User: What is the target?

Expert: It is a DNA-binding helix-turn-helix protein, or possibly one domain of it, from unclassified Erysipelotrichaceae.

User: The target sequence is: MIGGVCMHIGGKIKDLRKQRGLSQKELASSIGISASFLSDIEKERSNPSFDKLQRLCVVLNVQPGYFLSHENTYSEYNSLYTEIMKLMKCVETWDEADLLELYNYLKVKTITQRNKKL

The starting binder, a nanobody numbered sequentially along its chain, is: QVQLQESGGGLVQAGGSLRLSCAASGIIFSLSHMAWYRQTPGKQRERIAIILLNGDTFYVDSVKGRFTISRDDAKNTMYLQMNSLIPEDTAVYYCNLRELPGYGAKEFWGRGTQVTVSS

In silico complex, binder last:
């Protein structure tokens, strides 16, 4: 459910689906709805529930809230950030020497990035 | 630079099996939808299998139950297991990757590998 209705959600879904090379039938199947309901959503004749929006984010690989924004500001940086966060979960099994190396890299990089924002 | 390398094609008798591999480099493999296409001379290239980021798979009817697409993100490799091959499966098989780093997804193709099924 979307408070403060955004009438362009259907267009965003259609654009992403085509970019991912998916048919309506394939996407609808992956998120557990009928192809006809997805067609209505893309034509903005129906709205997906919040649960279906969350499933769309997973299948289409967009960050949470993408469909709730009035902006088409999703970028390649955001996708890479998500991949980085997946890698960080693997870090839980690393030994201390490897963790220290990563920590030192991130510390230096953080200082560098802070200076760029001036 | 993205590089895609198919392997595992060749000549096989009807009823036999082959396993195609597509090794990728220079791409964020875990952020890609991956697919296999095939093409026979004089026909358009046909998508026969696709595997999504969530692991969902879809197949054309002509290969359902016989072909299995899979991915190994740790090895940056996609596979197509082809069982119960028939002469109609003879084609050049192409791997296809659609990298999904946000808006404006990039698409990449392998050079193809020949599969020939003799009767």
């Amino acid at each position: 459910m979307i408070g403060g209705v955004c009438m362009h959600i259907g267009g965003k879904i259609k654009d992403l689906r085509k970019q991912r090379g998916l048919s309506q039938k394939e996407l609808a199947s992956s998120i557990g709805i009928s192809a006809s309901f997805l067609s209505d959503i893309e034509k903005e004749r129906s709205n997906p529930s919040f649960d279906k929006l969350q499933r769309l984010c997973v299948v289409l690989n967009v960050q949470p809230g993408y469909f709730l924004s009035h902006e088409n500001t999703y970028s390649e940086y955001n996708s890479l950030y998500t991949e980085i966060m997946k890698l960080m979960k693997c870090v839980e099994t690393w030994d201390e020497a490897d963790l220290l190396e990563l920590y030192n890299y991130l510390k230096v990089k953080t200082i560098t990035q802070r200076n760029k924002k001036l | 630079q993205v590089q895609l390398q198919e392997s595992g094609g060749g000549l096989v008798q009807a009823g036999g099996s082959l396993r195609l591999s597509c090794a990728a480099s220079g791409i964020i493999f875990s952020l890609s939808h991956m697919a296999w296409y095939r093409q026979t001379p004089g026909k358009q290239r046909e998508r026969i299998a696709i595997i999504l980021l969530n692991g969902d798979t879809f197949y054309v009817d002509s290969v359902k139950g016989r072909f299995t697409i899979s991915r190994d993100d740790a090895k940056n490799t996609m596979y197509l297991q082809m069982n119960s091959l028939i002469p109609e499966d003879t084609a050049v098989y192409y791997c296809n990757l659609r990298e999904l780093p946000g808006y404006g997804a990039k698409e990449f193709w392998g050079r193809g590998t020949q599969v020939t099924v003799s009767s």

Which site are we considering?

Expert: It spans the target's helical residues L16, Q19, R20, E26, S29, S30, V58, V59, L60 and Y66, and its loop residues G21, L22, N61 and V62. Every structure and binding effect here is computed, not measured. Each trial mutates the template, meaning the best binder so far.

User: Trial 1 changes N to L at position 54 in CDR2 and P to K at position 101 in CDR3. What happens?

Expert: The starting binder has no reliable placement on the target, so neither residue has known partners. Predicted binding is essentially unchanged, and the template stays. The variant is also unplaced, leaving no contacts to interpret.

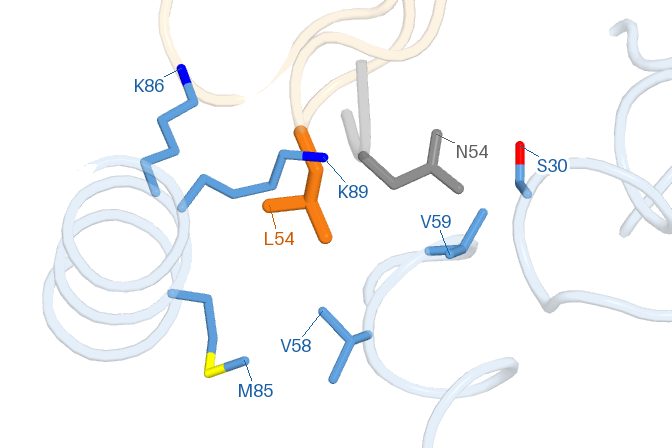
N to L at position 54, with the old side chain gray, the new one orange, and target residues including S30, V58 and V59 blue. Dashes in these pictures mark polar contacts in a single prediction; a bond that most other predictions lack is treated as absent in the text.

User: What about D to G at position 56 in CDR2, with G to L at position 102 in CDR3?

Expert: Again, the original contacts are unknown. The pair is computed to be unfavorable and is dropped. One loop gains flexibility while the other loses some, but no dependable pose shows whether that matters.

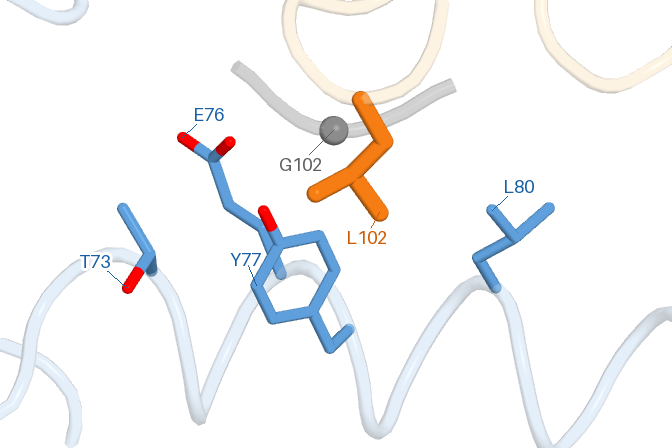
G to L at position 102, with the old binder overlaid on the new pose, near target T73, E76, Y77 and L80.

User: And L to N at position 52 in CDR2, with R to Y at position 98 in CDR3?

Expert: Neither old residue has an established partner. Predicted binding is reduced, so the starting binder remains the template. Placement stays uncertain, and so does the cause.

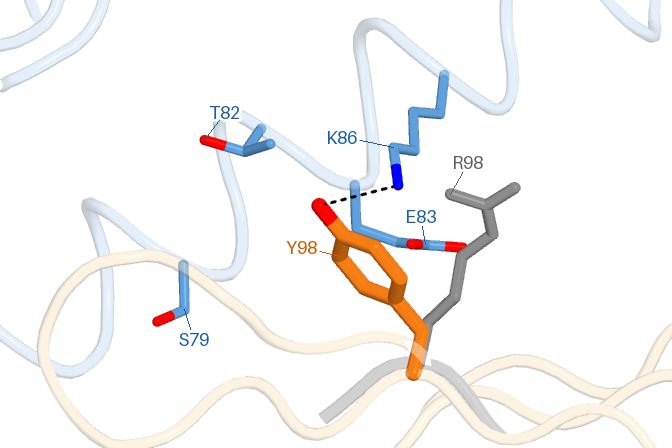
R to Y at position 98, with the old binder overlaid on the new pose, near target S79, T82, E83 and K86.

User: Trial 4 makes two CDR3 mutations, Y to V at position 103 and A to V at position 105. How does it fare?

Expert: The old residues have no contacts we can trust. Predicted binding is improved, and this becomes the template. A defined pose emerges: V103 rests against target Y66 and makes a backbone hydrogen bond to target R20, while V105 meets target Q19. Compact, branched valines may suit the ring and the side-chain carbons here, though neither mutation is tested alone.

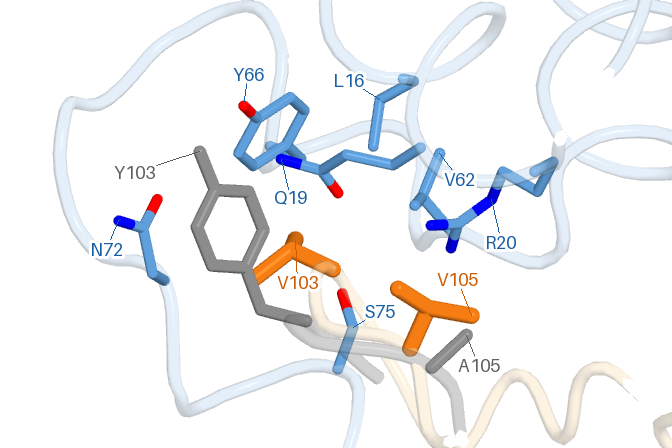
Y to V at position 103 and A to V at position 105, near target L16, Q19, R20 and Y66.

User: What follows from N to Y at position 54, with P to K at position 101?

Expert: N54 hydrogen-bonds to target S30, and P101 has no consistent partner. The combination is computed to be unfavorable and is not kept. Y54 leans on target V58 instead, and K101 finds no lasting contact. Binder H33 loses its hydrogen bond to the target's V59 backbone, and binder L100 its backbone bond to target N61. The added ring contact probably cannot repay these losses.

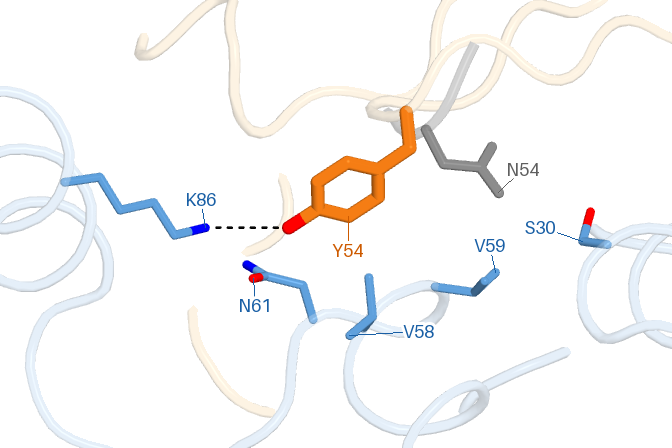
N to Y at position 54, near target S30, V58, V59 and N61.

User: Trial 6 pairs D to L at position 56 with G to N at position 102. What is the effect?

Expert: D56 touches and hydrogen-bonds to target S30, while G102 bonds through its backbone to target R20. Predicted binding is greatly reduced, and the template stands. No reliable pose remains. Leucine's side chain cannot hydrogen-bond, and replacing glycine may alter the loop's shape, so either could contribute.

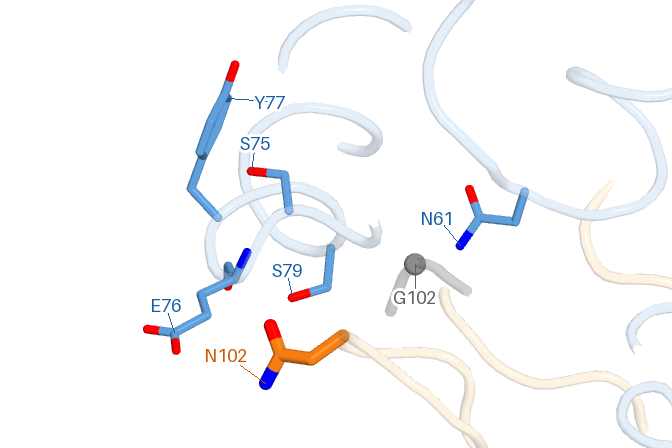
G to N at position 102, near target N61, S75, E76 and S79.

User: How about F to Y at position 58 in CDR2, with L to I at position 100 in CDR3?

Expert: F58 lies against target E26 and S29. L100 contacts target R20 and N61, with a backbone hydrogen bond to the latter. The pair is computed to be strongly unfavorable and is discarded. The binder's placement becomes uncertain. An added hydroxyl, or branching closer to the backbone, may be enough to upset a close fit.

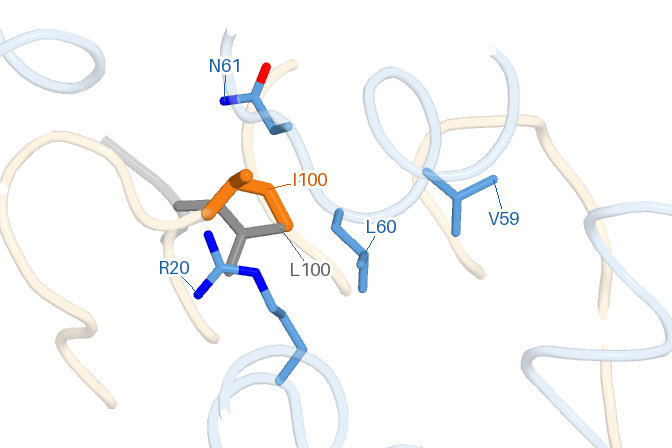
L to I at position 100, overlaid on the template's pose, near target R20, V59, L60 and N61.

User: What about S to L at position 30 in the binder's CDR1, with G to P at position 102?

Expert: Binder S30 has no regular partner, whereas G102 has its backbone bond to target R20. Predicted binding is sharply reduced, so neither mutation stays. The model cannot settle on a pose. Proline is the likelier cause, since it restricts the backbone and lacks an amide hydrogen to donate.

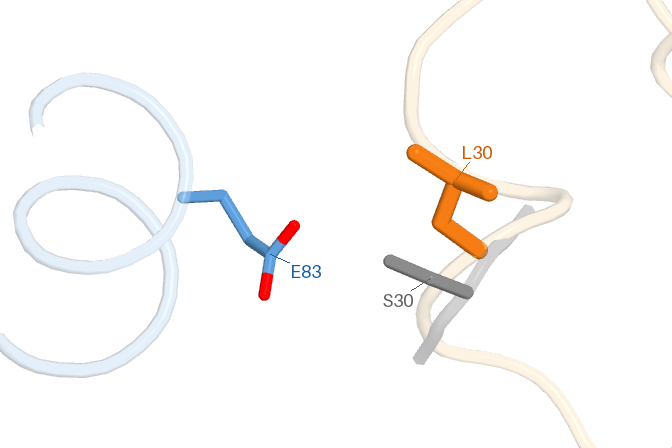
S to L at position 30, overlaid on the template's pose, near target E83.

User: Trial 9 has L to W at position 52 and R to W at position 98. What comes of it?

Expert: L52 touches target L22, and R98 lies along target R20 and G21. These mutations are computed to be highly unfavorable and are left behind. There is no trustworthy pose, perhaps because the rigid indole rings crowd this target loop and the adjoining helix end.

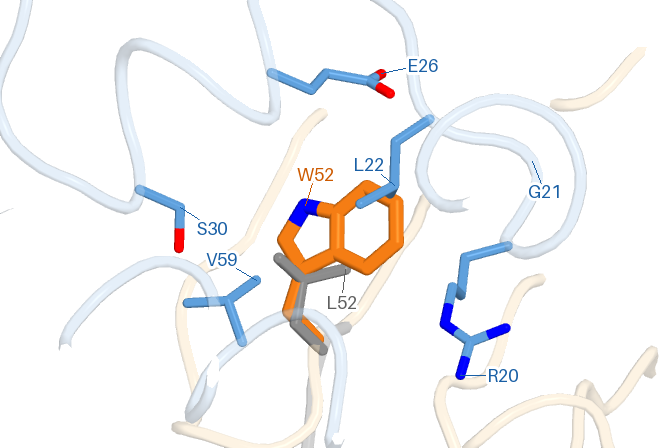
L to W at position 52, overlaid on the template's pose, near target R20, G21, L22 and E26.

User: And F to Y at position 58, this time with G to A at position 102?

Expert: The contacts at stake are F58 with target E26 and S29, and G102 with target R20. Predicted binding is much reduced, and the template holds. The pose is again undefined. Tyrosine at 58 now appears in two large setbacks, but so do other replacements of G102, so the cause is unresolved.

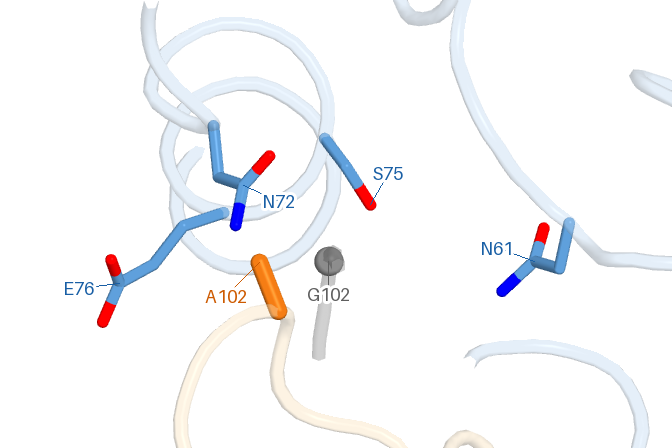
G to A at position 102, near target N61, N72, S75 and E76.

User: What happens with I to R at position 28 in CDR1 and K to Q at position 106 in CDR3?

Expert: Neither original residue touches the target consistently. The pair is computed to be unfavorable and is not adopted. The variant has no dependable placement, which the contacts do not explain.

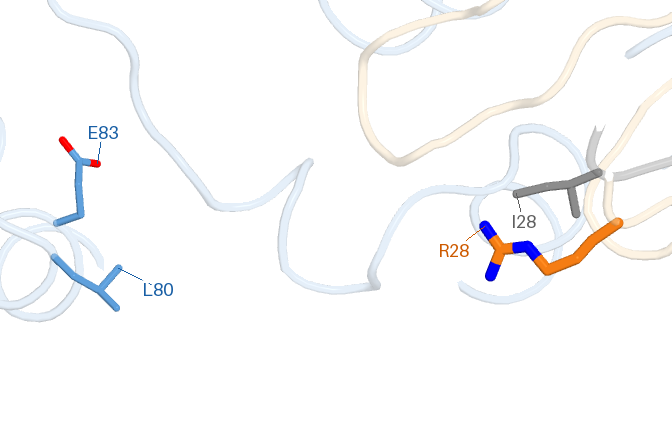
I to R at position 28, near target L80 and E83.

User: Trial 12 combines R to Q at position 98 with P to L at position 101. What is the result?

Expert: R98 sits against target R20 and G21, and P101 has no stable contact. Predicted binding is improved, and both mutations enter the template. Q98 touches target R20 and hydrogen-bonds to its backbone, while L101 makes a backbone bond to target S79. Binder V105 also reaches target R20, although binder H33 leaves target L22. Removing a positive charge beside an arginine may help, as may freeing the backbone from proline.

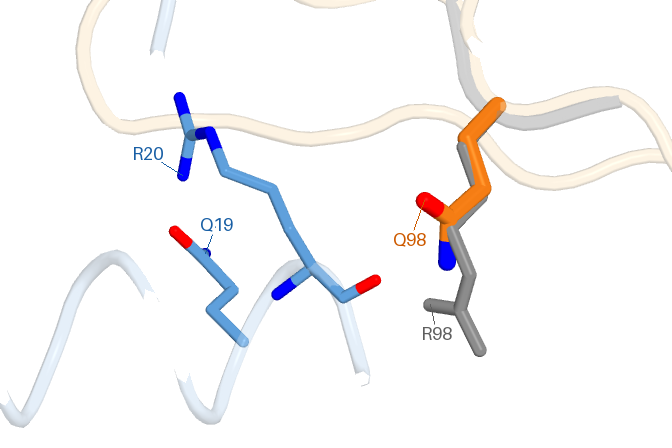
R to Q at position 98, with the old binder overlaid on the new pose, near target Q19 and R20.

User: What about L to V at position 53 in CDR2, with L to S at position 101?

Expert: L53 contacts target V58 and N61, and L101 has its backbone bond to target S79. Predicted binding is reduced, so both leucines stay. V53 meets target V59 instead, and S101 only grazes target N61, without the S79 bond. The shorter side chains probably fill the interface less well.

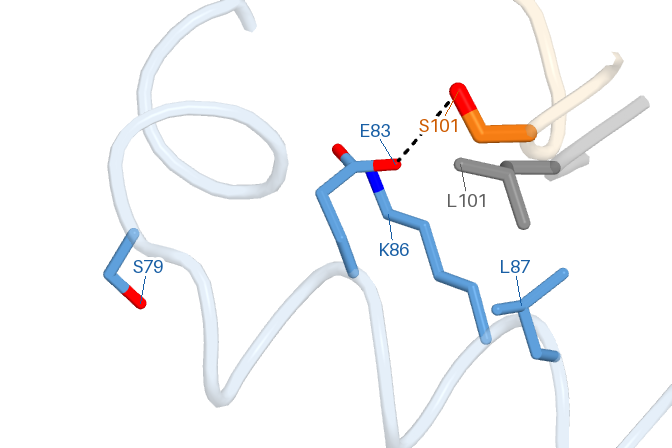
L to S at position 101, near target S79, E83, K86 and L87.

User: And N to F at position 54, with V to F at position 103?

Expert: N54 bonds to target S30, while V103 now nestles among target L16, Y66 and Y74. The pair is computed to be very unfavorable and is set aside. No clear pose survives. Phenylalanine cannot replace asparagine's side-chain bond, and a ring at 103 may be too bulky, consistent with the earlier move away from tyrosine.

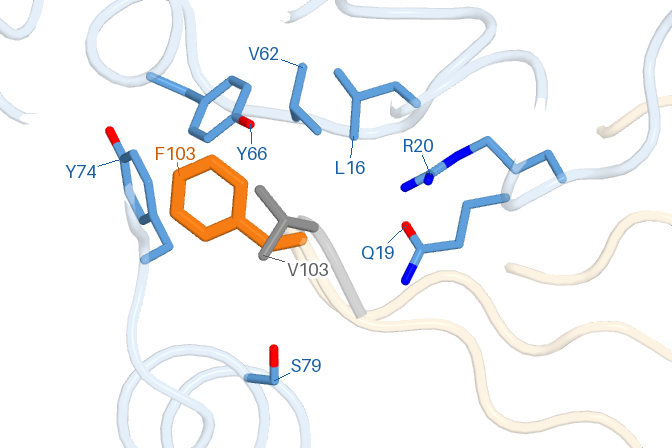
V to F at position 103, overlaid on the template's pose, near target L16, V62, Y66 and Y74.

User: Trial 15 brings G to H at position 102 and V to E at position 105. How does that go?

Expert: G102 bonds to target R20, and V105 touches target Q19 and R20. Predicted binding is reduced, and the template is retained. H102 lies against target V62, Y66 and T82, while E105 keeps the Q19 contact and forms a salt bridge with R20. Binder L101 and G104 gain backbone bonds to R20, but binder H33 loses touch with it. The new contacts may not cover the cost of rearranging the loop and shielding a charge from water.

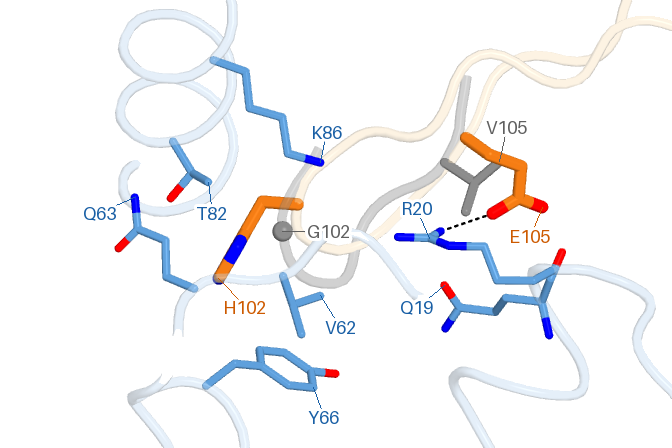
G to H at position 102 and V to E at position 105, near target Q19, R20, V62, Y66 and T82.

User: What about L to T at position 100, with V to D at position 105?

Expert: L100 spans target R20 and N61, bonding to N61 through its backbone, and V105 covers target Q19 and R20. This combination is computed to be strongly unfavorable and is dropped. The binder cannot be placed reliably. Both replacements are more polar, so lost nonpolar contact around R20 is a plausible cause.

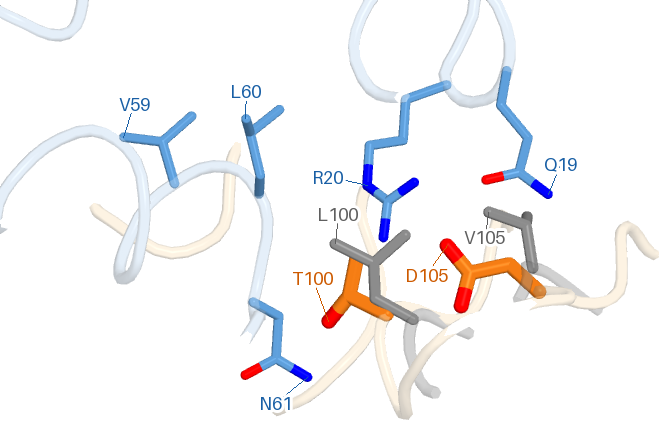
L to T at position 100 and V to D at position 105, overlaid on the template's pose, near target Q19, R20 and N61.

User: How do G to K at position 102 and G to P at position 104, also in CDR3, fare?

Expert: G102 has its bond to target R20, and G104 just brushes target Q19 and R20. Predicted binding is reduced, so the template stays. K102 forms a salt bridge with target E76, and P104 skims target Q19. Binder S30 gains a hydrogen bond to target E83 and binder L31 reaches target S79, while binder V105 leaves target Q19. The binder seems to shift toward a less suitable surface.

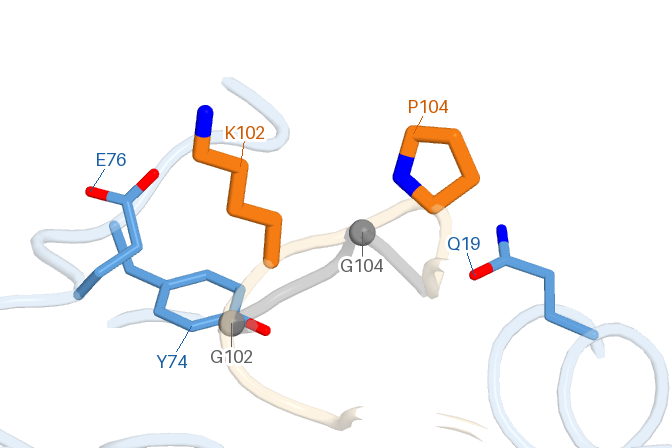
G to K at position 102 and G to P at position 104, with the old binder overlaid on the new pose, near target Q19, Y74 and E76.

User: And I to T at position 28, with L to F at position 53?

Expert: I28 has no persistent partner, while L53 rests on target V58 and N61. Predicted binding is greatly reduced, and neither mutation is kept. The pose becomes uncertain. Together with the valine trial, this suggests leucine's size suits position 53, although position 28 could contribute.

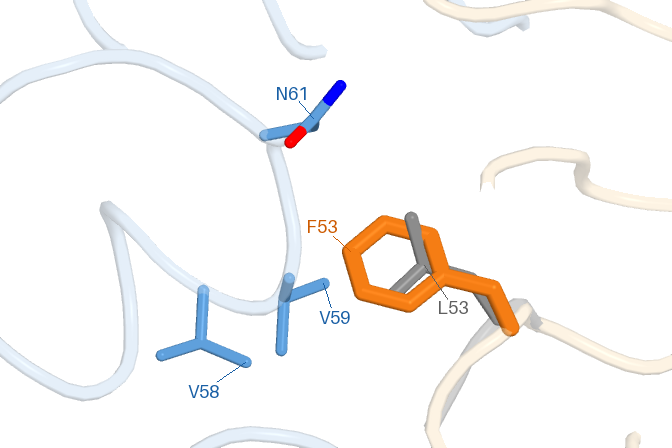
L to F at position 53, near target V58, V59 and N61.

User: What about L to I at position 31 in CDR1, with G to A at position 104?

Expert: L31 touches target K86, and G104 lightly contacts target Q19 and R20. The pair is computed to be favorable and becomes the template. I31 sits against target N61, while A104 only grazes target Q19. Isoleucine may reinforce the patch shared with binder L53 and L100, and alanine may steady CDR3, but their effects cannot be separated.

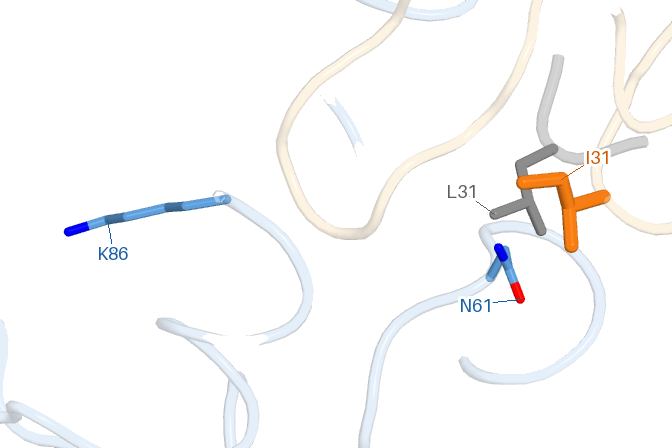
L to I at position 31, near target N61 and K86.

User: Which design is best overall?

Expert: It is that latest template, carrying I31, Q98, L101, V103, A104 and V105. Its predicted binding is greatly improved over the start, with moderate confidence in the interface.

Its sequence is: QVQLQESGGGLVQAGGSLRLSCAASGIIFSISHMAWYRQTPGKQRERIAIILLNGDTFYVDSVKGRFTISRDDAKNTMYLQMNSLIPEDTAVYYCNLQELLGVAVKEFWGRGTQVTVSS

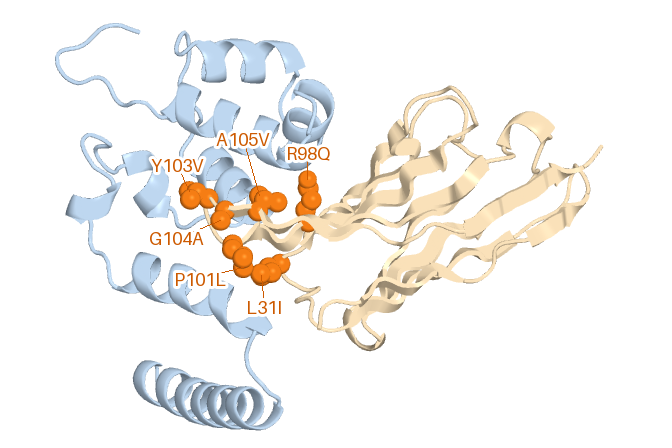
The whole final complex, with the target pale blue, the binder pale orange, and side chains that differ from the start as orange spheres.

User: What does this target want from a binder?

Expert: The predictions favor modestly sized nonpolar side chains around target R20 and N61. Binder L100 bridges the two, I31 and L53 adjoin target N61, V103 meets target L16 and Y66, and V105 covers target Q19 and R20. Neutral glutamine is preferred beside that arginine at binder position 98, and glycine at 102.

Polar contacts support this arrangement. Binder L100, G102 and V103 make backbone bonds to target N61, R20 and Q19, respectively. Binder N54 and D56 hydrogen-bond to target S30, and binder H33 to the target's V59 backbone. The binder's framework R47 bonds to the target's G21 backbone and forms a salt bridge with target E26, which binder F58 also touches.

The predictions argue against aromatic replacements at binder positions 52 to 54, 98 and 103, acids at 105, and changes to F58, L100 or G102. Because every mutation comes paired with another, these preferences are inferences. Here, preserving shape and backbone bonds appears more useful than adding bulk or a new salt bridge.